# Mutating a nanobody against an Enterococcus PqqD family protein

The target is a PqqD family protein from Enterococcus.

Target sequence: MKINEQVIYEKMGNEVYLNIEDDSFVLDNEVSIYIFDLLKVEQTPEGIKQLVREKFPSTEEFTDEEKEEYIDEFLFVLQKNHIIH

Starting nanobody, numbered sequentially along the chain: QLQLVETGGGLVKPGGSLRLSCVVSGFGFDAYKYAWVRQAPGKELEWVSDIRAYSGKTYYADSVKGRFTISTDNAKNTLYLQMSSLKPEDTAVYYCARLGFDGLRNRDYWGQGTQVTVSS

This is the structural model for those sequences.
Amino acid sequence: MKINEQVIYEKMGNEVYLNIEDDSFVLDNEVSIYIFDLLKVEQTPEGIKQLVREKFPSTEEFTDEEKEEYIDEFLFVLQKNHIIH
Amino acid sequence: QLQLVETGGGLVKPGGSLRLSCVVSGFGFDAYKYAWVRQAPGKELEWVSDIRAYSGKTYYADSVKGRFTISTDNAKNTLYLQMSSLKPEDTAVYYCARLGFDGLRNRDYWGQGTQVTVSS
């Protein structure tokens, strides 16, 4: 999976603005921005999970299991909005 | 074009029940968070409940916990609010809204609202 070529994106401060067709989105979370950056090249869900675990160490507020659930949900949402393919 | 259409409002006696429906046009229904928000006459908007359609997780305002239930039927692109033990203070226009995903914000979309009146 990787970013759909039709997506137009721009980093503005600590946010990334996305446009695809008539839809607009903002990545406003450091984890979601990092995952989006990884998806600039071909990735697997498992590869993304490993890289996110390495980049963002586990805490009591955000365990590795919660990160994996978030990543699965986030990738699902990106596919449904045609942001990735 | 995305549209949200609320139905099921009406007049009900205190202690009664009512089910609101919100039909969402467009694709990707199960990829979003949906909310019910209400506005009583002359009052500010009050968040009532939300549901993450992609996980089924639900949240409620303290004022409605135990009396209201939010749900979805993803096959019908429909959001529901089951209201029970209704009180006069529940009288309001009820709006459904499509909200974004955590870490991927988009513009909110709102329905036109449906009137709920709880009166003797």
């Amino acid at each position: 999976m990787k970013i759909n070529e039709q997506v137009i994106y721009e980093k503005m401060g600590n946010e990334v603005y996305l446009n695809i067709e008539d839809d607009s989105f903002v990545l406003d979370n450091e984890v979601s921005i990092y995952i989006f950056d990884l998806l600039k090249v071909e990735q697997t869900p498992e590869g993304i999970k490993q890289l996110v675990r390495e980049k963002f160490p586990s805490t009591e507020e955000f365990t590795d299991e919660e990160k994996e659930e978030y990543i699965d949900e986030f990738l699902f949402v990106l596919q449904k909005n045609h942001i990735i393919h | 074009q995305l549209q949200l259409v609320e139905t099921g409002g009406g007049l009900v006696k205190p202690g009664g029940s009512l089910r609101l429906s919100c039909v969402v046009s467009g694709f990707g229904f199960d990829a979003y968070k949906y909310a019910w928000v209400r506005q009583a006459p002359g009052k500010e908007l009050e968040w009532v409940s939300d549901i993450r359609a992609y996980s089924g997780k639900t949240y409620y305002a303290d004022s409605v916990k135990g009396r209201f239930t939010i749900s979805t039927d993803n096959a019908k692109n429909t959001l529901y609010l089951q209201m029970s033990s209704l009180k006069p203070e529940d009288t309001a226009v009820y709006y459904c809204a499509r909200l974004g995903f955590d870490g991927l914000r988009n513009r909110d979309y709102w329905g036109q609202g449906t009137q709920v009146t709880v009166s003797s």

All structures and binding effects here are computed rather than measured, so experiments might show something different.

1. With the starting nanobody as the template, the first design makes the CDR3 mutations F101->L and R107->K, which are predicted to weaken binding. In the template, F101 rests against the target's Y70, E73, F74 and V77, while R107 has no lasting contact. The variant cannot be placed reliably on the target, so its contacts are unknown. Leucine may fit this largely hydrophobic patch less well, but the two mutations are not tested separately. Neither is kept.

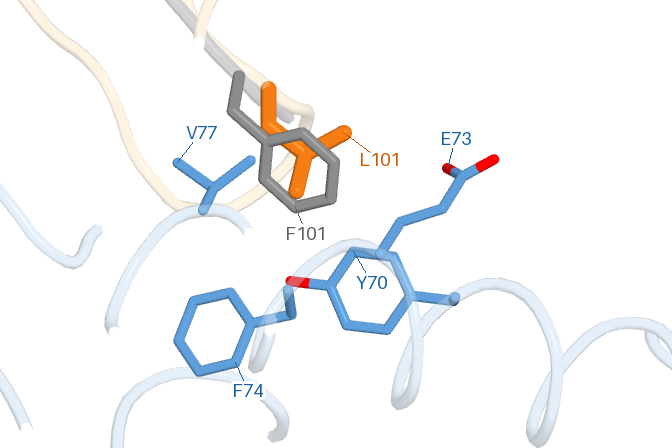
F101->L beside the target's Y70, E73, F74 and V77, with the old side chain in gray, the new one in orange and target residues in blue. Throughout, dashed lines are the polar contacts of just the one model drawn; some don't hold up in repeat predictions, and the text doesn't count them.

2. The single CDR3 mutation Y109->W is predicted to destabilize the complex, and the template stays as it is. The tyrosine only grazes the target's D23, and the position of the tryptophan variant is uncertain. A larger ring may be awkward at the edge of the interface, though so faint a contact does not explain the result.

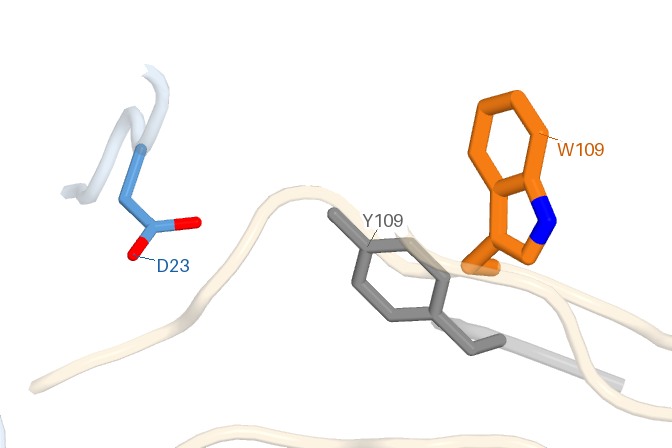
Y109->W near the target's D23.

3. N106->R, also in CDR3, is predicted to weaken binding and is set aside. The template's asparagine lies against F25 on a target strand, whereas the arginine variant has no dependable binding geometry. Since this mutation stands alone, it suggests that a long, positively charged side chain suits the spot less well than a compact, neutral amide.

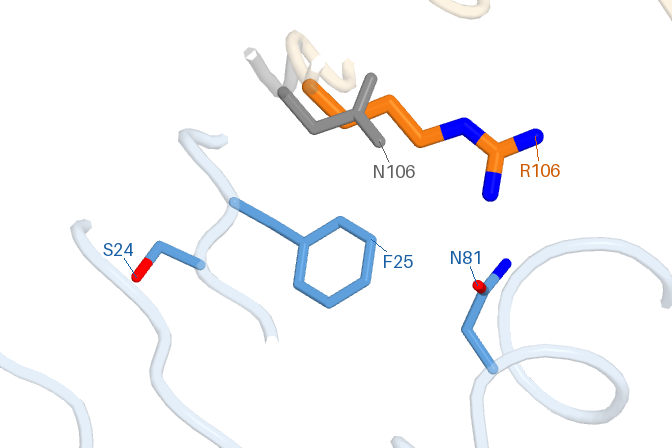
N106->R with the target's S24, F25 and N81.

4. Combining Y54->N in CDR2 with Y109->H in CDR3 is predicted to weaken binding greatly, so both are dropped. The nanobody's Y54 leans on E73 and F76 of a target helix, while its Y109 merely brushes the target's D23. No trustworthy arrangement emerges for the variant. Asparagine cannot cover a helix surface as a broad ring does, which is a plausible cause, although the histidine may contribute.

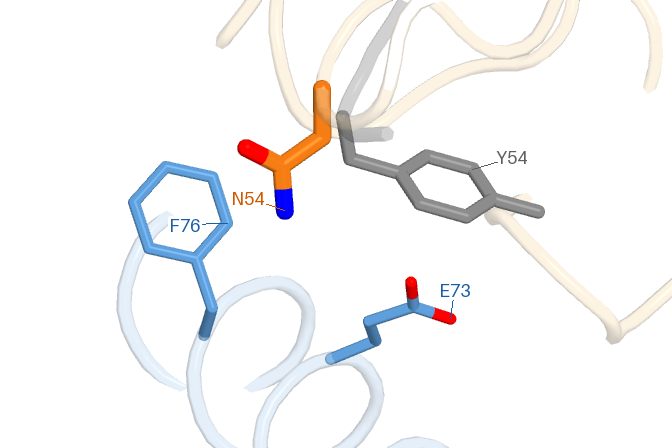
Y54->N, overlaid on the template's pose, with the target's E73 and F76.

5. This design carries F27->Q in CDR1 and R105->F in CDR3, and it is predicted to destabilize the complex. The template's F27 touches the target's H82. Its R105 forms salt bridges with the target's E15 and D28, and meets V26 through packing and a hydrogen bond between backbones. The new contacts are unresolved, but phenylalanine has no charge to offer the acidic residues, which probably accounts for part of the loss. The template stands.

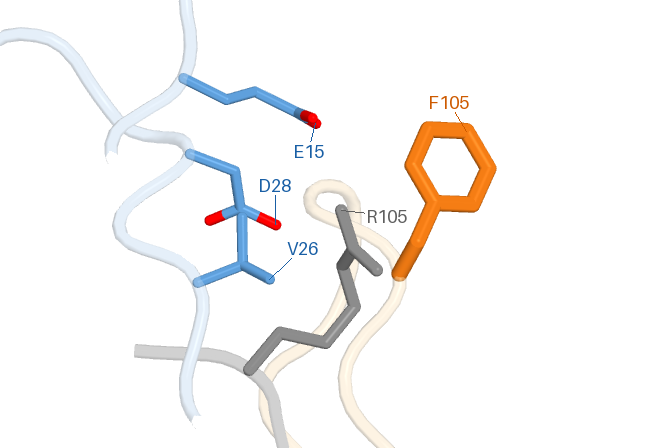
R105->F, superimposed on the template's pose, with the target's E15, V26 and D28.

6. Together, the CDR1 mutations F27->P and D30->G are predicted to destabilize the complex severely and are discarded. The original side chains sit against the target's H82 and F76, respectively, and the variant finds no convincing placement. Proline restricts the backbone, while glycine loosens it and removes a side chain, so the pair may alter the loop's shape as well as its packing.

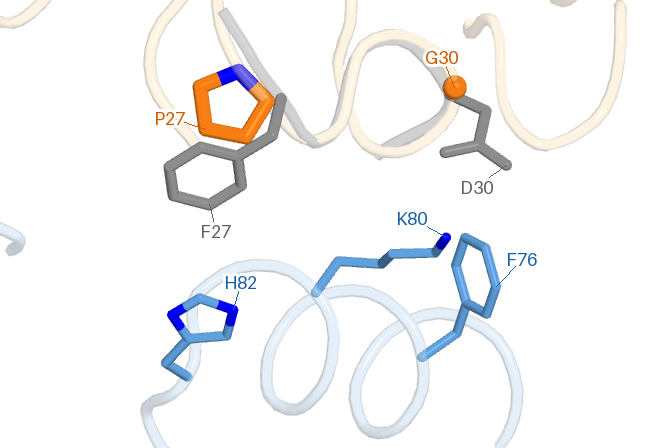
F27->P and D30->G, laid over the template's pose, with the target's F76, K80 and H82.

7. At the same positions, F27->T and D30->M are predicted to weaken binding, leaving the template unchanged. Threonine offers the target's H82 less surface than phenylalanine does, and methionine replaces a short acid beside the target's F76 with a long, nonpolar chain. Methionine often packs well on aromatic rings, but the modelled complex is too uncertain to show whether it does here.

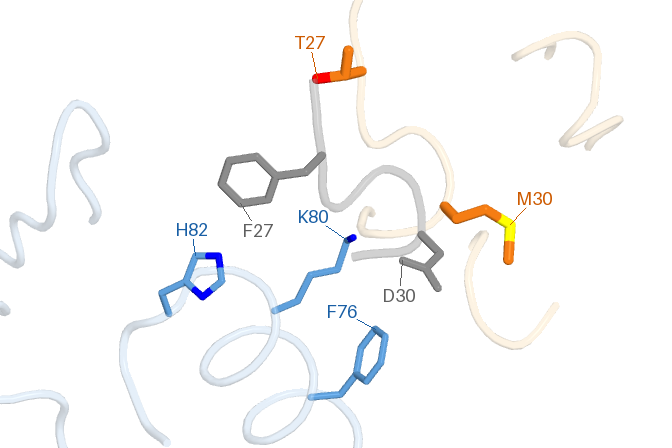
D30->M and F27->T with the target's F76, K80 and H82.

8. The CDR3 mutation D108->E is predicted to strengthen binding, and this design becomes the template. Glutamate keeps the negative charge and extends it by one methylene group. Neither residue makes a persistent contact with the target, and elsewhere the nanobody's A31 loses its packing against the target's V77. The contacts therefore do not explain the gain, though an indirect effect on the loop is possible.

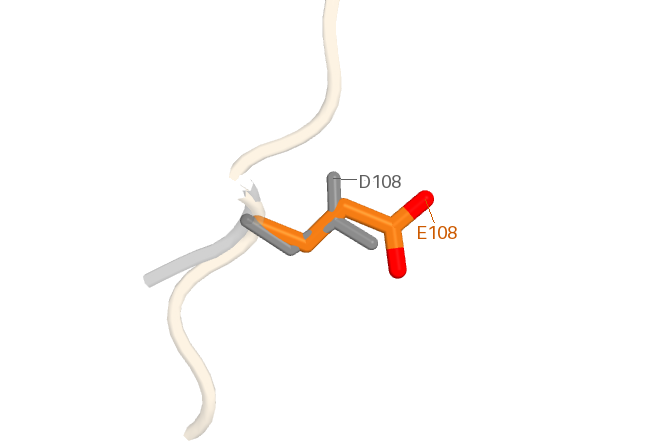
D108->E, with no target residue near enough to be drawn.

9. On the template that now carries E108, F101->R and G103->P are predicted to weaken binding sharply. Neither is retained. The template's G103 hydrogen-bonds through its backbone to the target's S32 and to the backbone of D28. Proline has no amide hydrogen and allows far fewer backbone angles, while arginine brings a charge to where F101 meets the target's F74 and V77. Either could be disruptive, but there is no reliable structure to decide between them.

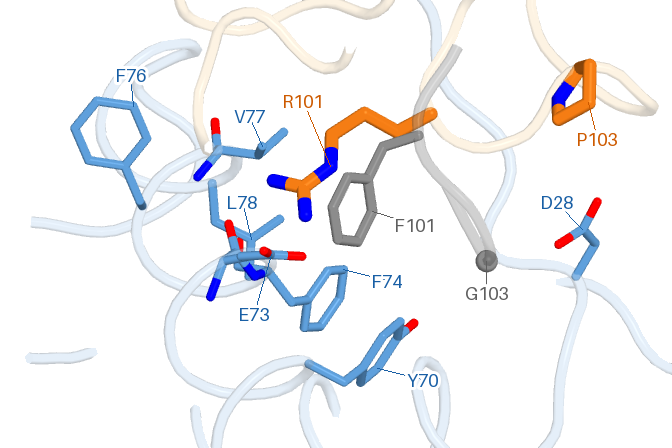
F101->R and G103->P, overlaid on the template's pose, with target residues including D28, Y70, F74 and V77.

10. Pairing D30->T with D102->F is predicted to destabilize the complex markedly, and the pair is left behind. In the current template, D30 contacts the target's F76 and forms a salt bridge with K80, while the backbone of D102 hydrogen-bonds to the target's Y70. How the variant would sit is unclear. Threonine cannot keep the salt bridge, and a bulky ring at position 102 may impose a cost of its own.

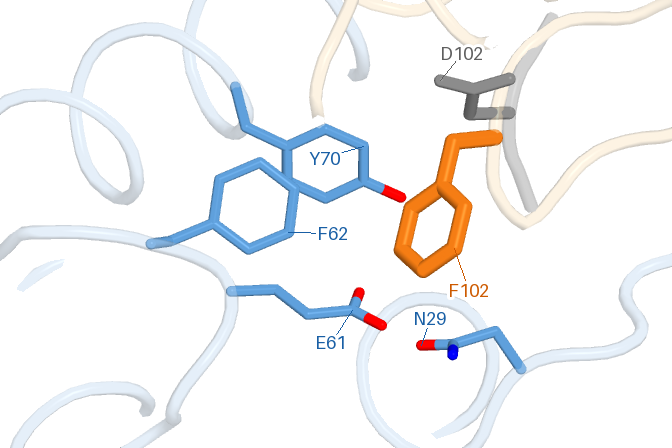
D102->F with the target's N29, E61, F62 and Y70.

11. The mutations D30->M and R105->M are predicted to weaken binding by a wide margin and are not carried forward. Both remove a charge that has a partner on the target: K80 for the aspartate, and E15 and D28 for the arginine. Although the variant's contacts cannot be read with confidence, methionine supplies length without charge, so the loss of these salt bridges is a reasonable explanation.

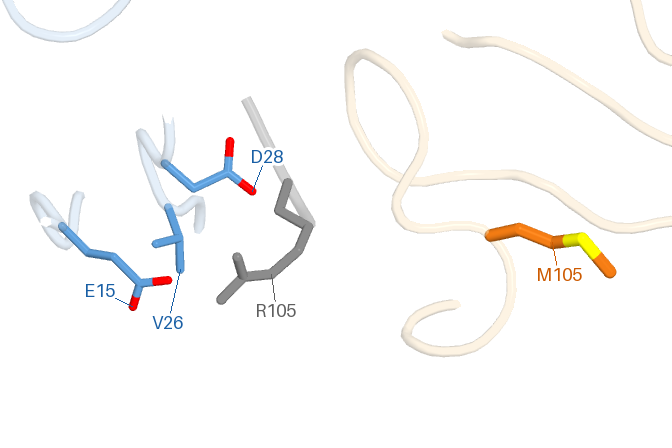
R105->M, placed on the template's pose, with the target's E15, V26 and D28.

12. A design with D102->G and L104->F is predicted to destabilize the complex greatly, so the template holds. Its L104 nestles among the target's F25, L27 and F74, a hydrophobic site between strand and helix. The variant yields no credible binding mode. A rigid ring may be too large for that site, and glycine may make the loop too flexible, but their effects cannot be separated.

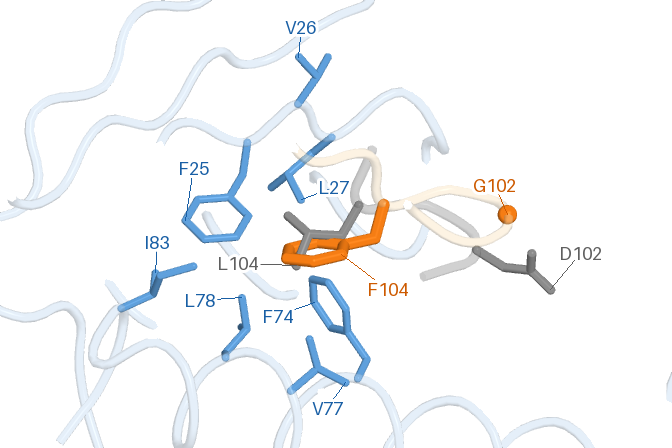
L104->F and D102->G with target residues including F25, L27, F74 and L78.

13. A31->G in CDR1 and F101->I in CDR3 are predicted to stabilize the complex, and both join E108 in the template. Where A31 lay against the target's K80, G31 only skims F76 and V77. I101 keeps the phenylalanine's contacts with the target's E73, F74 and V77 but gives up Y70. The nanobody's Y54 now also reaches the target's D72, and its L104 reaches L78. Smaller side chains may let the nanobody settle closer to the helix, though neither mutation can take the credit alone.

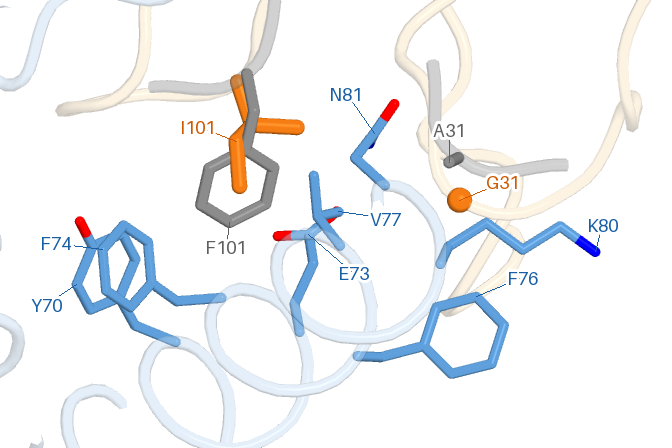
F101->I and A31->G with target residues including E73, F74, F76, V77 and K80.

14. On its own, N106->K is predicted to weaken binding substantially and is not adopted. The asparagine still rests on the target's F25 in the template, while the lysine variant has no well-defined position. Together with the arginine of design 3, this suggests that long, positive side chains are poorly accommodated here, whether because of their length or their charge.

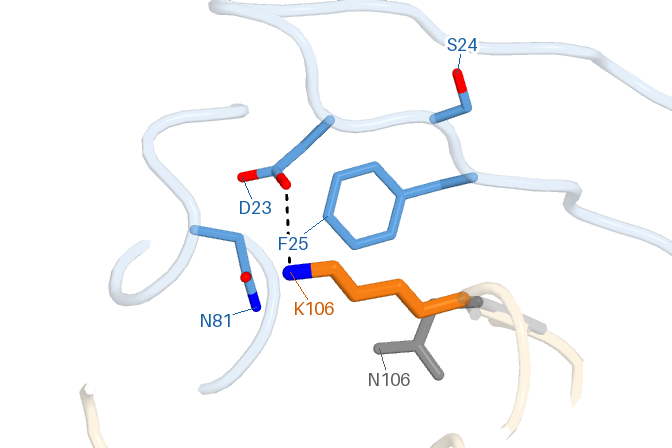
N106->K with the target's D23, S24, F25 and N81.

15. The neighboring mutations G31->F and Y32->V are predicted to destabilize the complex strongly, and the template is unchanged. Its G31 lies just within reach of the target's F76 and V77, and its Y32 hydrogen-bonds to the target's N81. With the new geometry in doubt, the explanation rests on chemistry: phenylalanine may crowd the helix, and valine lacks both the reach and the hydroxyl group of tyrosine.

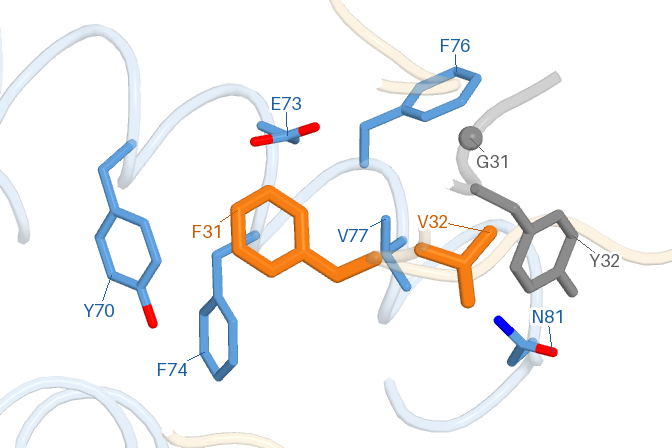
G31->F and Y32->V, superimposed on the template's pose, with target residues including F76, V77 and N81.

16. Introducing Y54->L and D102->L is predicted to weaken binding greatly, so neither stays. The template's Y54 spreads across the target's D72, E73 and F76, and the backbone of its D102 bonds to the target's Y70. The variant cannot be positioned with any assurance. Leucine may be a poor substitute for the flat ring at 54, while at 102 it could in principle keep the backbone bond but might change the loop's preferred shape.

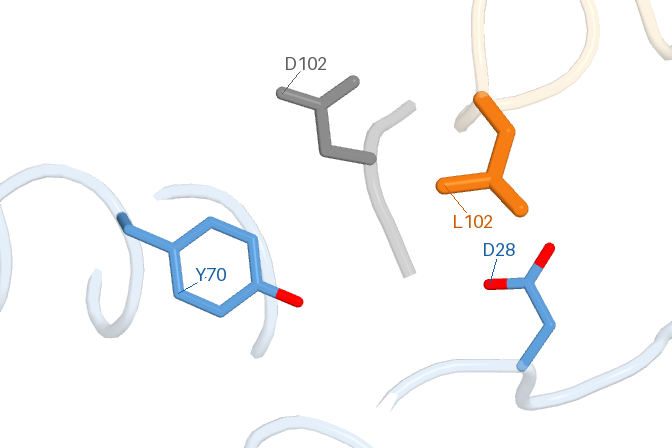
D102->L, laid over the template's pose, with the target's D28 and Y70.

17. G31->A, which restores the starting residue, and L99->F in CDR3 are together predicted to strengthen binding. This design becomes the template. Alanine packs against the target's V77 and K80, where glycine made only glancing contacts, and neither leucine nor phenylalanine at 99 touches the target consistently. Meanwhile, the nanobody's D30 loses its salt bridge to the target's K80, and its R105 stops packing on D28 but keeps that salt bridge. The gain could come from the added methyl group, from F99 supporting the loop, or from both.

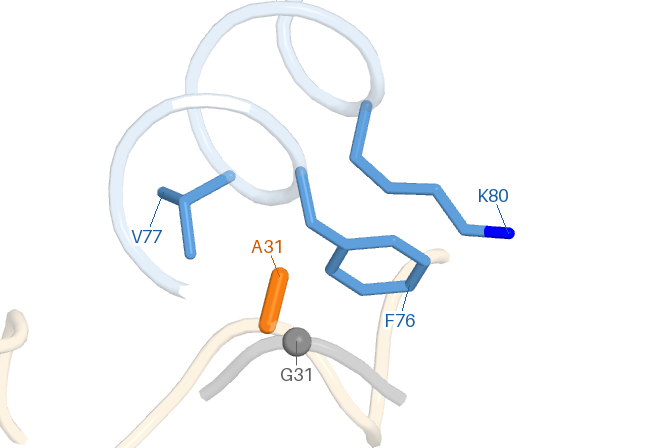
G31->A with the target's F76, V77 and K80.

18. With D30->Q and Y54->I, the design is predicted to destabilize the complex severely and does not replace the template. D30 and Y54 of the nanobody both contact the target's F76, and the tyrosine also covers D72 and E73. The new contacts remain undetermined. As in designs 4 and 16, a large loss accompanies removal of the ring at 54, although each time a second mutation could share responsibility.

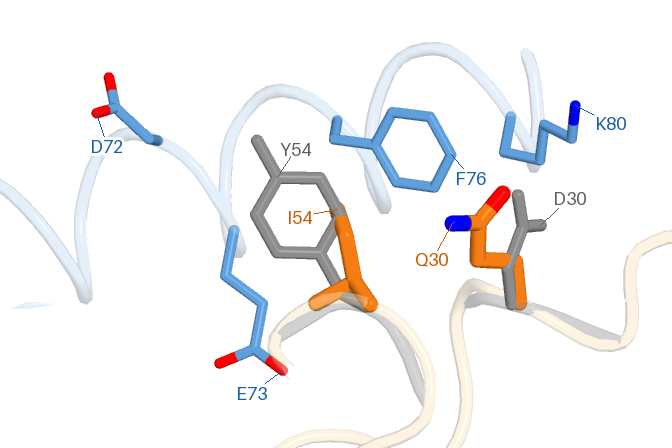
Y54->I and D30->Q, overlaid on the template's pose, with the target's D72, E73, F76 and K80.

19. The CDR3 mutations D102->F and N106->S are predicted to weaken binding sharply and are not kept. F102 preserves the backbone hydrogen bond to the target's Y70 and adds packing on N29 and Y70, while S106 touches the target's F25 as asparagine did. The nanobody's D30 regains its salt bridge with K80, but its Y54 and I101 lose contact with the target's D72 and E73, respectively. A poorer fit along the helix may outweigh the additions, though these changes hardly explain so large a drop.

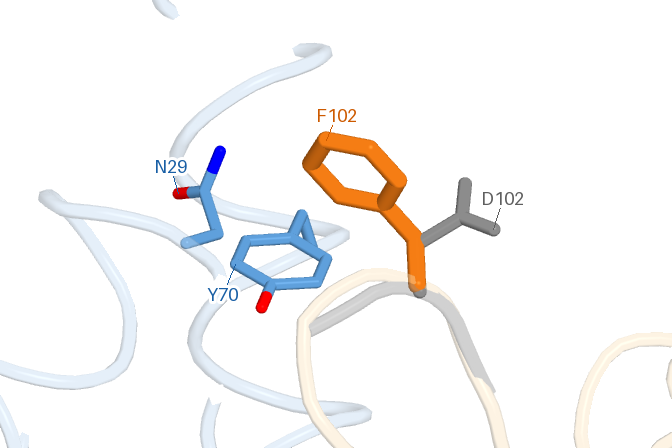
D102->F with the target's N29 and Y70.

The best design overall is design 17, which differs from the start by L99->F, F101->I and D108->E. Together these mutations are predicted to strengthen binding greatly, and the interface is modelled with moderate confidence.

Final sequence: QLQLVETGGGLVKPGGSLRLSCVVSGFGFDAYKYAWVRQAPGKELEWVSDIRAYSGKTYYADSVKGRFTISTDNAKNTLYLQMSSLKPEDTAVYYCARFGIDGLRNREYWGQGTQVTVSS

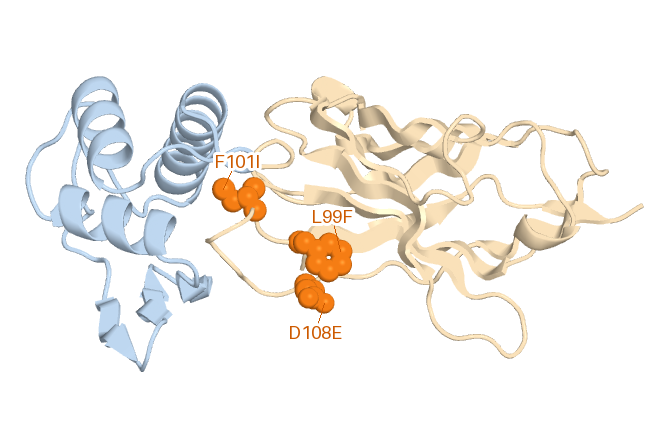
The whole final complex, with the target in pale blue, the nanobody in pale orange and the side chains that differ from the start as orange spheres.

The predictions favor a binder that covers the target's helix from Y70 to N81 while its CDR3 follows the strand around F25 and V26. Against the helix, the preferred design has isoleucine at 101, an aromatic tyrosine at 54, aspartate at 30, a small residue at 31 and a hydrogen-bonding tyrosine at 32. Along CDR3, D102 and G103 supply backbone hydrogen bonds, L104 fills the hydrophobic site, R105 pairs with the target's E15 and D28, and a compact N106 rests on the target's F25. It also carries E108 and F99 without steady target contacts, and of these only E108 shows a predicted benefit on its own.

The clearest things to avoid are arginine or lysine at nanobody position 106 and tryptophan at 109, since each is tested alone. Paired mutations argue more tentatively against removing the ring at 54 or the charge at 105, replacing F27, D30 or D102, adding bulk at 31 or 104, and placing a charge at 101 or proline at 103. Overall, the predictions favor modest changes in side-chain shape that preserve the hydrophobic packing, the backbone hydrogen bonds and the salt bridges of R105.